Scientist: A tyrosine sits on the helical face of our target, a stress-response A/B barrel domain-containing protein, just before an aspartate and a lysine. We approach it with an antibody Fv.

Target: MQHMAVFNLRYAPESSEEASFIKTIEYLGTLQGVKNYKVWRQTGAQADFAFAISMEFETVADFRSYMLNEDHLNFAYDKWYPHIRNSMDINLEEMTDKEVGRP

Starting design: VH: EVQLLESGGGLVQPGGSLRLSCAASGFSISRYTMAWVRQAPGKGLEWVSRIDKHGNDIHYADSVKGRFTISRDNSKNTLYLQMNSLRAEDTAVYYCAGRVWIAVLVGGRWVVRLVEHWGQGTLVTVSS VL: DIQMTQSPSSLSASVGDRVTITCRASQSIDDFLAWYQQKPGKAPKLLIYKASTLQTGVPSRFSGSGSGTEFSLTISGLQPDDFATYYCQQTKSEPYTFGQGTKVEIK

The two are predicted to dock like this:
Amino acid sequence: MQHMAVFNLRYAPESSEEASFIKTIEYLGTLQGVKNYKVWRQTGAQADFAFAISMEFETVADFRSYMLNEDHLNFAYDKWYPHIRNSMDINLEEMTDKEVGRP
Amino acid sequence: EVQLLESGGGLVQPGGSLRLSCAASGFSISRYTMAWVRQAPGKGLEWVSRIDKHGNDIHYADSVKGRFTISRDNSKNTLYLQMNSLRAEDTAVYYCAGRVWIAVLVGGRWVVRLVEHWGQGTLVTVSS
Amino acid sequence: DIQMTQSPSSLSASVGDRVTITCRASQSIDDFLAWYQQKPGKAPKLLIYKASTLQTGVPSRFSGSGSGTEFSLTISGLQPDDFATYYCQQTKSEPYTFGQGTKVEIK
């Protein structure tokens, strides 16, 4: 399954605080069960969020374990929430070929 | 019984060095962000330093940067503060503290709680 | 650094009184604010974290409110055990600075 968070920072674009935060969130890619971790910059016009992170989990159980993991919780409360202006979580499962009508 | 116990305080001359220790019992510091907080006699609390559970994310108050070094040995369940180039304004009781955010099941729901422990402090006196 | 300013620096009150201590941050700290109680010769004790969440084992007569730059700790129905010095601490960004303290004394 795919987990994404789209977010805005409390800092000015291209500030040293922005660059420092983007470096800091690389930590999330090292956590148990996280695969294909990526940090994204928004390029769409009039989009609501300037940044995203994405990661994958083999199972929903692996994602739930990640969400409850103490490493994740302590990073979230100490390093993530203090710097985020607003965010939205996006949790996705790929639809099957049958579900989308593929032969 | 959960306990943090600081030691290594004492009288030292300006420019001297001390190493403080904080030994934990009844729990493992390996899960905790650890910190030093100091309090000069008759004064308020001053945050000094903290170190994450892996020893990779370390921060200091400006007043101690370059002079103090926080470290931890999780295998010995102990936090340290190496204090060099001591000054009179470093005179204080030094407290060790640890905290961790945990998920707790309450009434069928997961809620996030803060667990925090403090030691009773050790006195450092910097005087000629 | 984020400066934390408490007021008043001291107050006198009687058992049963409602007291309010305020804490102001020099910039927004959202709700990353903790309140501590300290008695002479003792380590600080965490009362409230995240501005309004009561720590386990803390009496319900303690409450916290506020966000952004203005915060308060209220003790409703002051008890003899509540005569102490109280500190706020911002926990948004290092250094995690404390307020200068408020001493609550018996009248």
């Amino acid at each position: 399954m795919q987990h994404m968070a789209v977010f805005n920072l409390r800092y000015a674009p291209e500030s040293s605080e922005e660059a420092s935060f983007i470096k800091t969130i690389e930590y999330l890619g090292t956590l148990q069960g996280v695969k294909n971790y990526k940090v994204w910059r928004q390029t769409g016009a009039q989009a609501d969020f300037a940044f995203a992170i994405s990661m994958e989990f083999e199972t929903v159980a692996d994602f739930r374990s990640y969400m409850l993991n103490e490493d994740h919780l302590n990073f979230a409360y100490d390093k993530w929430y203090p710097h985020i202006r607003n965010s939205m979580d996006i949790n996705l499962e790929e639809m099957t070929d049958k579900e989308v009508g593929r032969p | 019984e959960v306990q943090l116990l600081e030691s290594g305080g004492g009288l030292v001359q300006p420019g001297g060095s001390l190493r403080l220790s904080c030994a934990a019992s009844g729990f493992s510091i390996s899960r905790y962000t650890m910190a030093w907080v100091r309090q000069a006699p008759g004064k308020g609390l001053e945050w000094v330093s903290r170190i994450d559970k892996h020893g990779n994310d370390i921060h200091y108050a400006d007043s101690v940067k370059g002079r103090f070094t926080i470290s931890r040995d999780n295998s010995k369940n102990t936090l340290y503060l190496q204090m060099n180039s001591l000054r009179a304004e470093d005179t204080a009781v030094y407290y060790c503290a640890g905290r961790v955010w945990i998920a707790v099941l309450v009434g069928g729901r997961w809620v996030v709680r803060l667990v925090e422990h403090w030691g009773q402090g050790t006195l450092v006196t910097v005087s000629s | 650094d984020i400066q934390m300013t408490q007021s008043p620096s001291s107050l006198s009150a009687s058992v049963g009184d409602r007291v309010t201590i305020t804490c102001r941050a020099s910039q927004s700290i959202d709700d990353f604010l903790a309140w501590y109680q300290q008695k002479p010769g003792k380590a600080p004790k965490l009362l409230i974290y995240k501005a309004s969440t009561l720590q386990t084992g803390v009496p319900s007569r303690f409450s916290g409110s506020g966000s952004g730059t203005e915060f308060s700790l209220t003790i409703s129905g002051l008890q003899p055990d509540d005569f102490a010095t109280y500190y706020c601490q911002q926990t948004k960004s290092e250094p995690y600075t404390f307020g200068q303290g408020t001493k609550v004394e018996i009248k």

How does the Fv meet that tyrosine?

Colleague: H:Trp101 and H:Val112 rest against it, at Tyr77. H: and L: mark the heavy and light chains, each numbered sequentially, and unprefixed residues are the target's. All structures and binding effects here are inferred by computation, not observed.

Scientist: Say we engineer H:aspartate 57 to arginine. Gain, loss, or no real change in binding?

Colleague: A predicted loss. H:Asp57, in CDR-H2, forms a salt bridge with Lys79. Arginine only grazes that lysine and its neighbours, and probably suffers from sharing its charge.

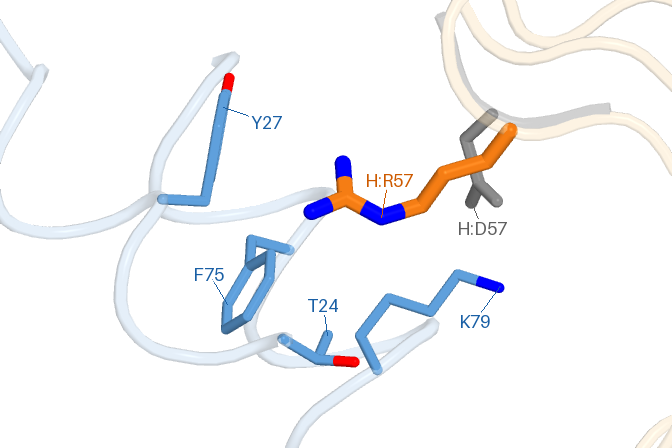
H:aspartate 57 to arginine near Thr24, Tyr27, Phe75 and Lys79, with the old side chain gray, the new orange and target residues blue. In every panel, a dashed line is a polar contact in that particular model; the text follows the consensus of the predictions, so the two can differ.

Scientist: Suppose H:lysine 53 to glutamate, H:arginine 99 to valine and L:glutamate 94 to aspartate are present. Is this a poorer binder?

Colleague: Yes, predicted to be far poorer. The original residues form salt bridges with Asp71, Asp78 and Lys79, respectively. The mutant has no reliable placement, so its contacts are unknown. Reversing one charge and removing another are plausible causes, but the replacements cannot be separated.

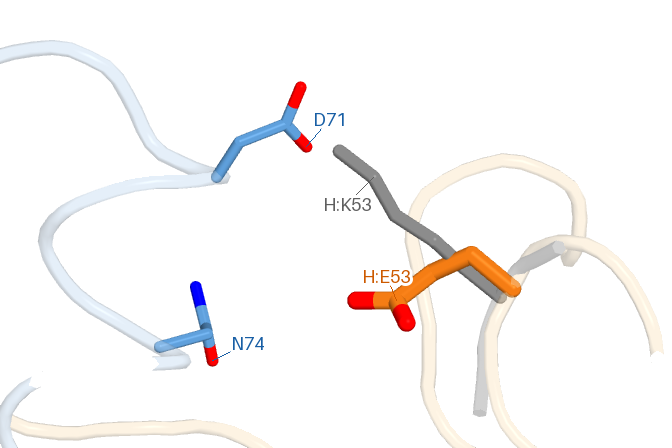
H:lysine 53 to glutamate near Asp71 and Asn74, with the mutant superimposed on the earlier design's pose.

Scientist: Could H:arginine 50 to tyrosine give a tighter hold?

Colleague: No, the predicted hold stays similar. Tyrosine swaps a positive charge near Lys79 for a hydrogen bond to it. That sounds favorable, yet brings no clear benefit, so the starting design stays.

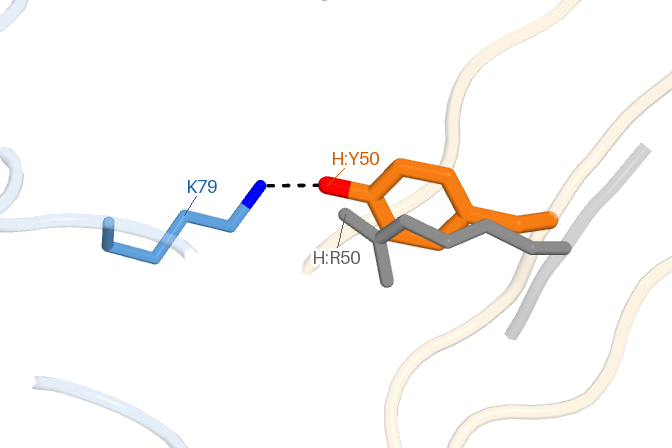
H:arginine 50 to tyrosine beside Lys79.

Scientist: Say we introduce H:alanine 103 to phenylalanine. Gain, loss, or no real change?

Colleague: A predicted gain, making this the best design so far. In CDR-H3, alanine hardly reaches Leu68 and Leu73, whereas phenylalanine nestles against both, probably burying their greasy surfaces. H:Val100 also gains contact with Glu70.

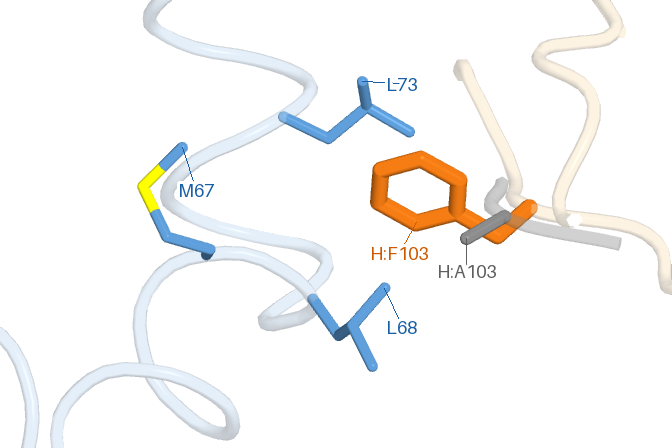
H:alanine 103 to phenylalanine beside Met67, Leu68 and Leu73.

Scientist: Suppose we add H:valine 100 to leucine and L:lysine 92 to leucine. Does binding weaken?

Colleague: No, it is predicted to improve, and both carry forward. H:Leu100 keeps the contact with Glu70. In CDR-L3, leucine gives up lysine's hydrogen bond to the Pro82 backbone but lies against Arg10 and Pro82. Removing a positive charge beside Arg10 may help, though neither replacement is tested alone. The gain comes despite H:His54 losing its contacts with Tyr27 and L:Glu94 its salt bridge with Lys79.

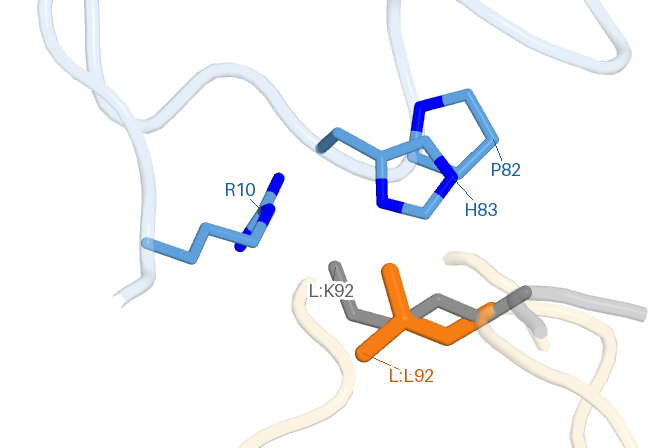
L:lysine 92 to leucine beside Arg10, Pro82 and His83.

Scientist: Could H:arginine 31 to serine, H:phenylalanine 103 to tyrosine and L:phenylalanine 32 to lysine tighten the hold?

Colleague: No, a looser hold is predicted. Serine forfeits the CDR-H1 salt bridge with Glu70, where H:Ile102 also takes over H:Leu100's contact. H:Tyr103 keeps both leucines and hydrogen-bonds to the Met67 backbone, while L:Lys32 lies along Tyr77 and Tyr81 instead of Tyr81 and Pro82. The missing bridge is one suspect.

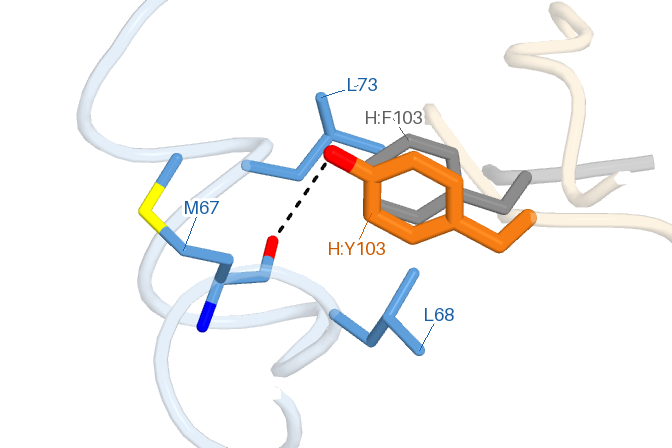
H:phenylalanine 103 to tyrosine beside Met67, Leu68 and Leu73.

Scientist: Say we make H:threonine 33 to serine, H:lysine 53 to arginine and H:valine 112 to leucine. Gain, loss, or neither?

Colleague: A large predicted loss. Serine skims Asp78 as threonine does, and leucine keeps valine's contacts with Leu73 and Tyr77. Arginine retains the Asp71 salt bridge and adds one with Glu70, while H:Arg50 gains one with Asp78. These richer contacts do not explain the result.

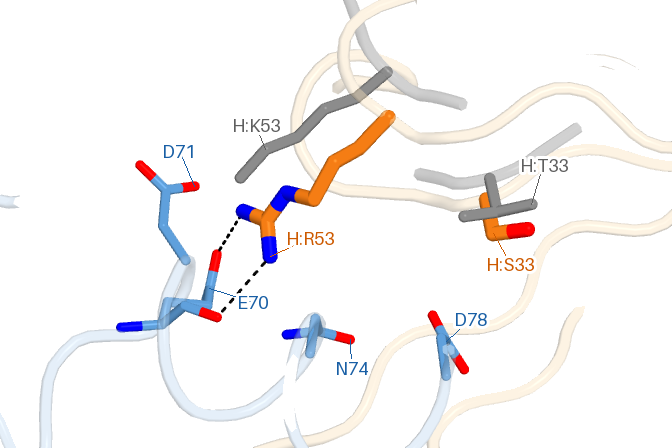
H:lysine 53 to arginine and H:threonine 33 to serine near Glu70, Asp71, Asn74 and Asp78.

Scientist: Suppose H:arginine 31 to leucine, H:phenylalanine 103 to tyrosine and H:tryptophan 110 to serine are present. A poorer binder?

Colleague: Yes, much poorer in the prediction. Leucine cannot supply the salt bridge to Glu70, and serine leaves little of tryptophan's contact with Leu68. Those losses probably outweigh tyrosine's hydrogen bond to the Met67 backbone and a salt bridge gained between H:Arg99 and Asp78.

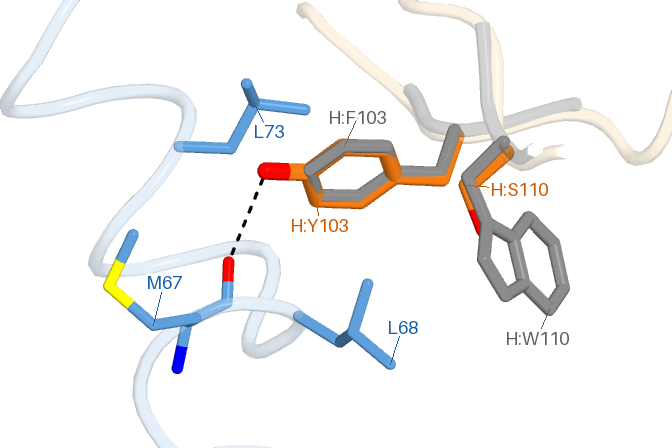
H:phenylalanine 103 to tyrosine and H:tryptophan 110 to serine near Met67, Leu68 and Leu73.

Scientist: Could H:threonine 33 to asparagine strengthen the grip?

Colleague: No, the predicted grip stays similar. Threonine only brushes Asp78, while asparagine's amide hydrogen-bonds to it. The bond may merely replace one with water, and the replacement is not kept.

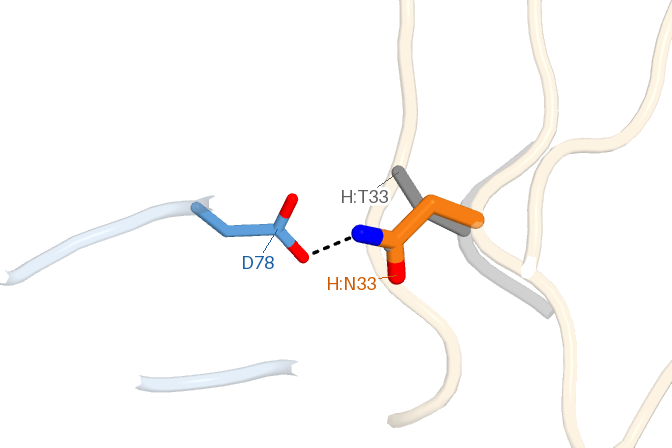
H:threonine 33 to asparagine beside Asp78.

Scientist: Say we combine H:threonine 33 to valine, H:isoleucine 102 to valine and L:phenylalanine 32 to tyrosine. Does binding rise, fall or stay put?

Colleague: It is predicted to stay put, so none is kept. Like their predecessors, H:Val33 hardly meets Asp78, and H:Val102 only skirts Glu70 and Leu73. Tyrosine preserves the ring contacts with Tyr81 and Pro82, adding a hydrogen bond to the Tyr81 backbone without evident benefit.

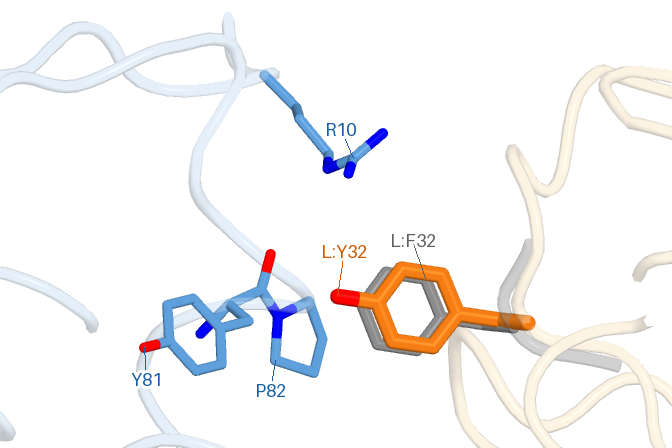
L:phenylalanine 32 to tyrosine near Arg10, Tyr81 and Pro82.

Scientist: Suppose we have H:histidine 59 to arginine and H:isoleucine 102 to phenylalanine. Is binding poorer?

Colleague: Yes, it is predicted to be. Arginine loses histidine's faint contact with Lys79, and phenylalanine engages Glu70 and Leu73 no better than isoleucine. Such small contact changes leave the loss unexplained.

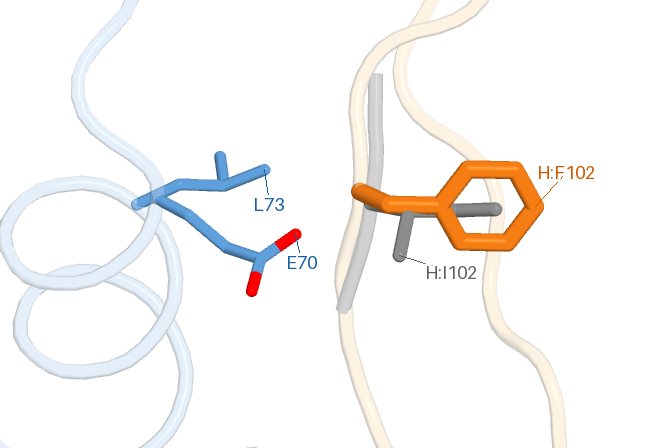
H:isoleucine 102 to phenylalanine near Glu70 and Leu73.

Scientist: Could H:leucine 100 to serine give a firmer hold?

Colleague: No, a far looser one is predicted. Leucine leans on Glu70, whereas serine only grazes Asn74, and H:Ile102's new contact with Glu70 does not compensate. Nonpolar bulk here probably covers the glutamate's carbon chain and may support CDR-H3.

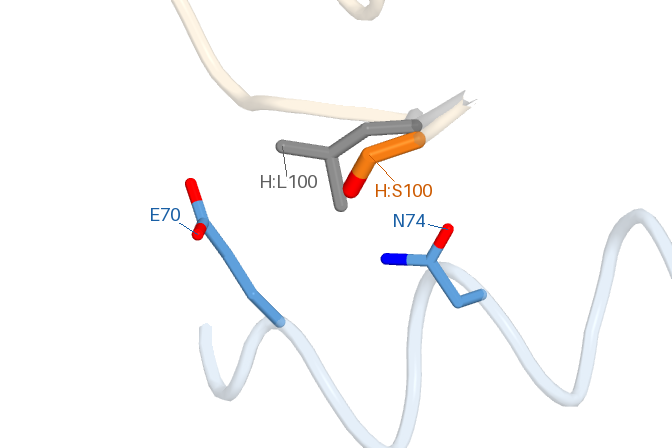
H:leucine 100 to serine near Glu70 and Asn74.

Scientist: Say we engineer H:threonine 33 to asparagine, H:aspartate 52 to asparagine and H:histidine 54 to asparagine. Gain, loss, or no real change?

Colleague: A predicted gain, and all three join the best design so far. H:Asn33 again hydrogen-bonds to Asp78. Position 52 has no lasting target contact either way, and position 54 loses its slight touch on Tyr27. Since H:Asn33 alone changes little, the CDR-H2 replacements probably contribute, perhaps by removing a negative charge near an acidic helix.

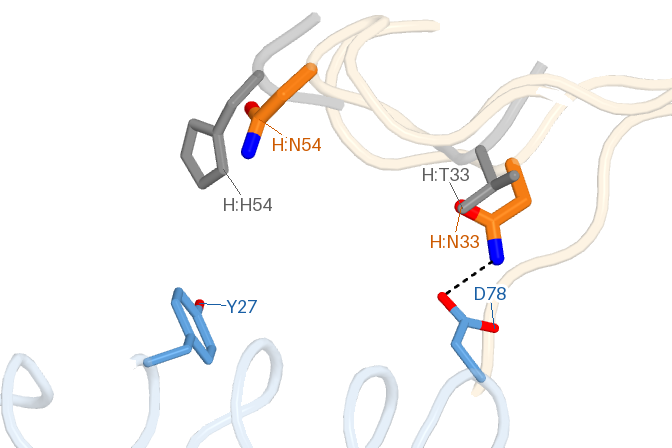
H:threonine 33 to asparagine and H:histidine 54 to asparagine, with Tyr27 and Asp78.

Scientist: Suppose H:arginine 31 to lysine is present. Does the binder get worse?

Colleague: Yes, weaker binding is predicted. Lysine keeps the Glu70 salt bridge, but H:Leu100 loses contact with that glutamate while H:Phe103 picks up Met67. Charge alone seems insufficient, and arginine's longer reach and broad tip may matter.

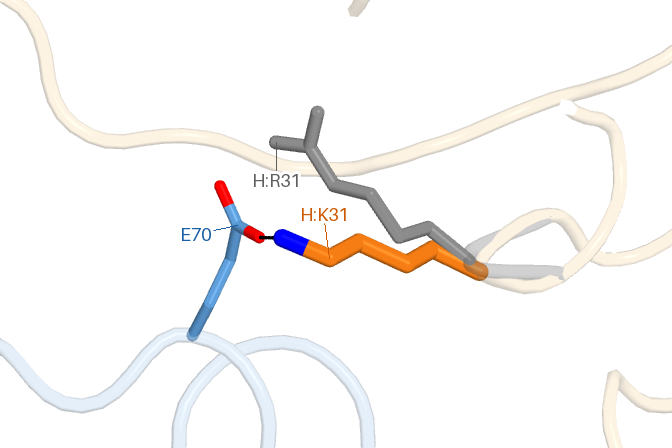
H:arginine 31 to lysine beside Glu70.

Scientist: Could H:arginine 50 to valine, H:leucine 100 to isoleucine and H:phenylalanine 103 to asparagine tighten the hold?

Colleague: No, it loosens in the prediction. Valine drops a marginal contact with Asp78, and isoleucine still meets Glu70. Asparagine trades the ring's cover of Leu68 and Leu73 for a hydrogen bond to the Leu68 backbone. That is the likeliest cost, and a hydrogen bond gained between H:Trp101 and Asp78 does not rescue the mutant.

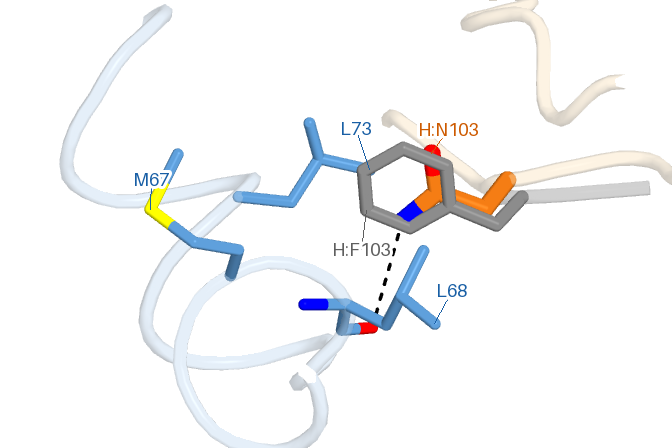
H:phenylalanine 103 to asparagine beside Met67, Leu68 and Leu73.

Scientist: Say we add H:histidine 59 to tryptophan and L:phenylalanine 32 to histidine. Gain, loss, or neither?

Colleague: A predicted gain, and both are kept. Tryptophan gives up the faint Lys79 contact and finds no stable partner on the target. In CDR-L1, histidine lies against Tyr77 and Tyr81, as phenylalanine does by this stage. The contacts do not reveal why the pair helps.

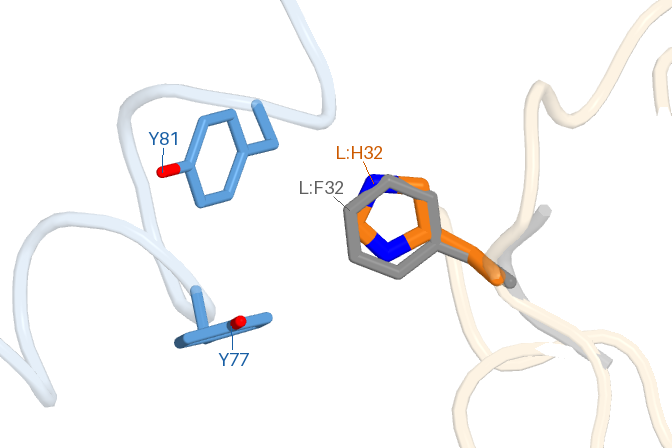
L:phenylalanine 32 to histidine beside Tyr77 and Tyr81.

Scientist: Suppose H:phenylalanine 103 to isoleucine and L:leucine 92 to tyrosine are present. Is the binder poorer?

Colleague: Yes, far poorer by prediction. Isoleucine retains Leu68 but loses Leu73. Tyrosine shifts from leucine's Tyr81 and Pro82 contacts to Arg10 and Pro82, hydrogen-bonding to the arginine and the proline's backbone. Reduced nonpolar coverage may be responsible, at either position.

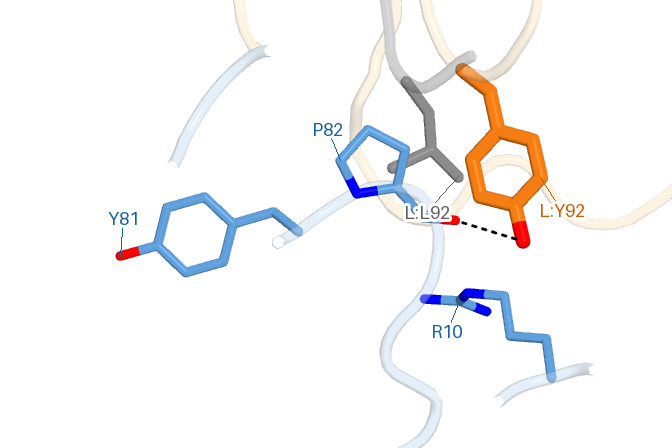
L:leucine 92 to tyrosine beside Arg10, Tyr81 and Pro82.

Scientist: Which design comes out best overall?

Colleague: The one carrying H:Asn33, H:Asn52, H:Asn54, H:Trp59, H:Leu100, H:Phe103, L:His32 and L:Leu92. It is predicted to bind far better than the start, with a confidently modelled interface.

Final design: VH: EVQLLESGGGLVQPGGSLRLSCAASGFSISRYNMAWVRQAPGKGLEWVSRINKNGNDIWYADSVKGRFTISRDNSKNTLYLQMNSLRAEDTAVYYCAGRLWIFVLVGGRWVVRLVEHWGQGTLVTVSS VL: DIQMTQSPSSLSASVGDRVTITCRASQSIDDHLAWYQQKPGKAPKLLIYKASTLQTGVPSRFSGSGSGTEFSLTISGLQPDDFATYYCQQTLSEPYTFGQGTKVEIK

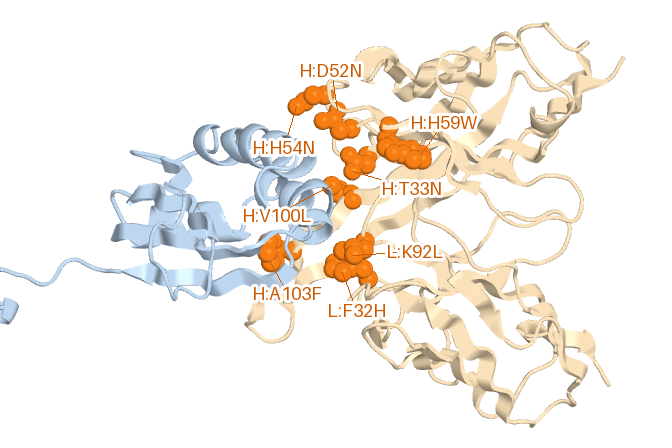
The final complex, with the target pale blue, the binder pale orange and side chains differing from the start as orange spheres.

Scientist: What does this target want from a binder?

Colleague: The predictions favor broad nonpolar coverage bordered by complementary charges. H:Phe103 spans Leu68 and Leu73, H:Trp110 covers Leu68, H:Trp101 and H:Val112 meet Leu73 and Tyr77, and H:Leu100 rests on Glu70. The ring of L:His32 and the aliphatic L:Leu92 cover Tyr77, Tyr81 and Pro82 between them. Around these, H:Arg31 pairs with Glu70, H:Lys53 with Asp71, H:Asp57 with Lys79 and L:Asp30 with Arg10, although not every contact is tested separately.

The predictions argue against reversing those charges, replacing H:Arg31 even with lysine, or putting small polar residues in place of the bulky CDR-H3 side chains. They give little reason to chase extra hydrogen bonds, least of all at the expense of nonpolar contact.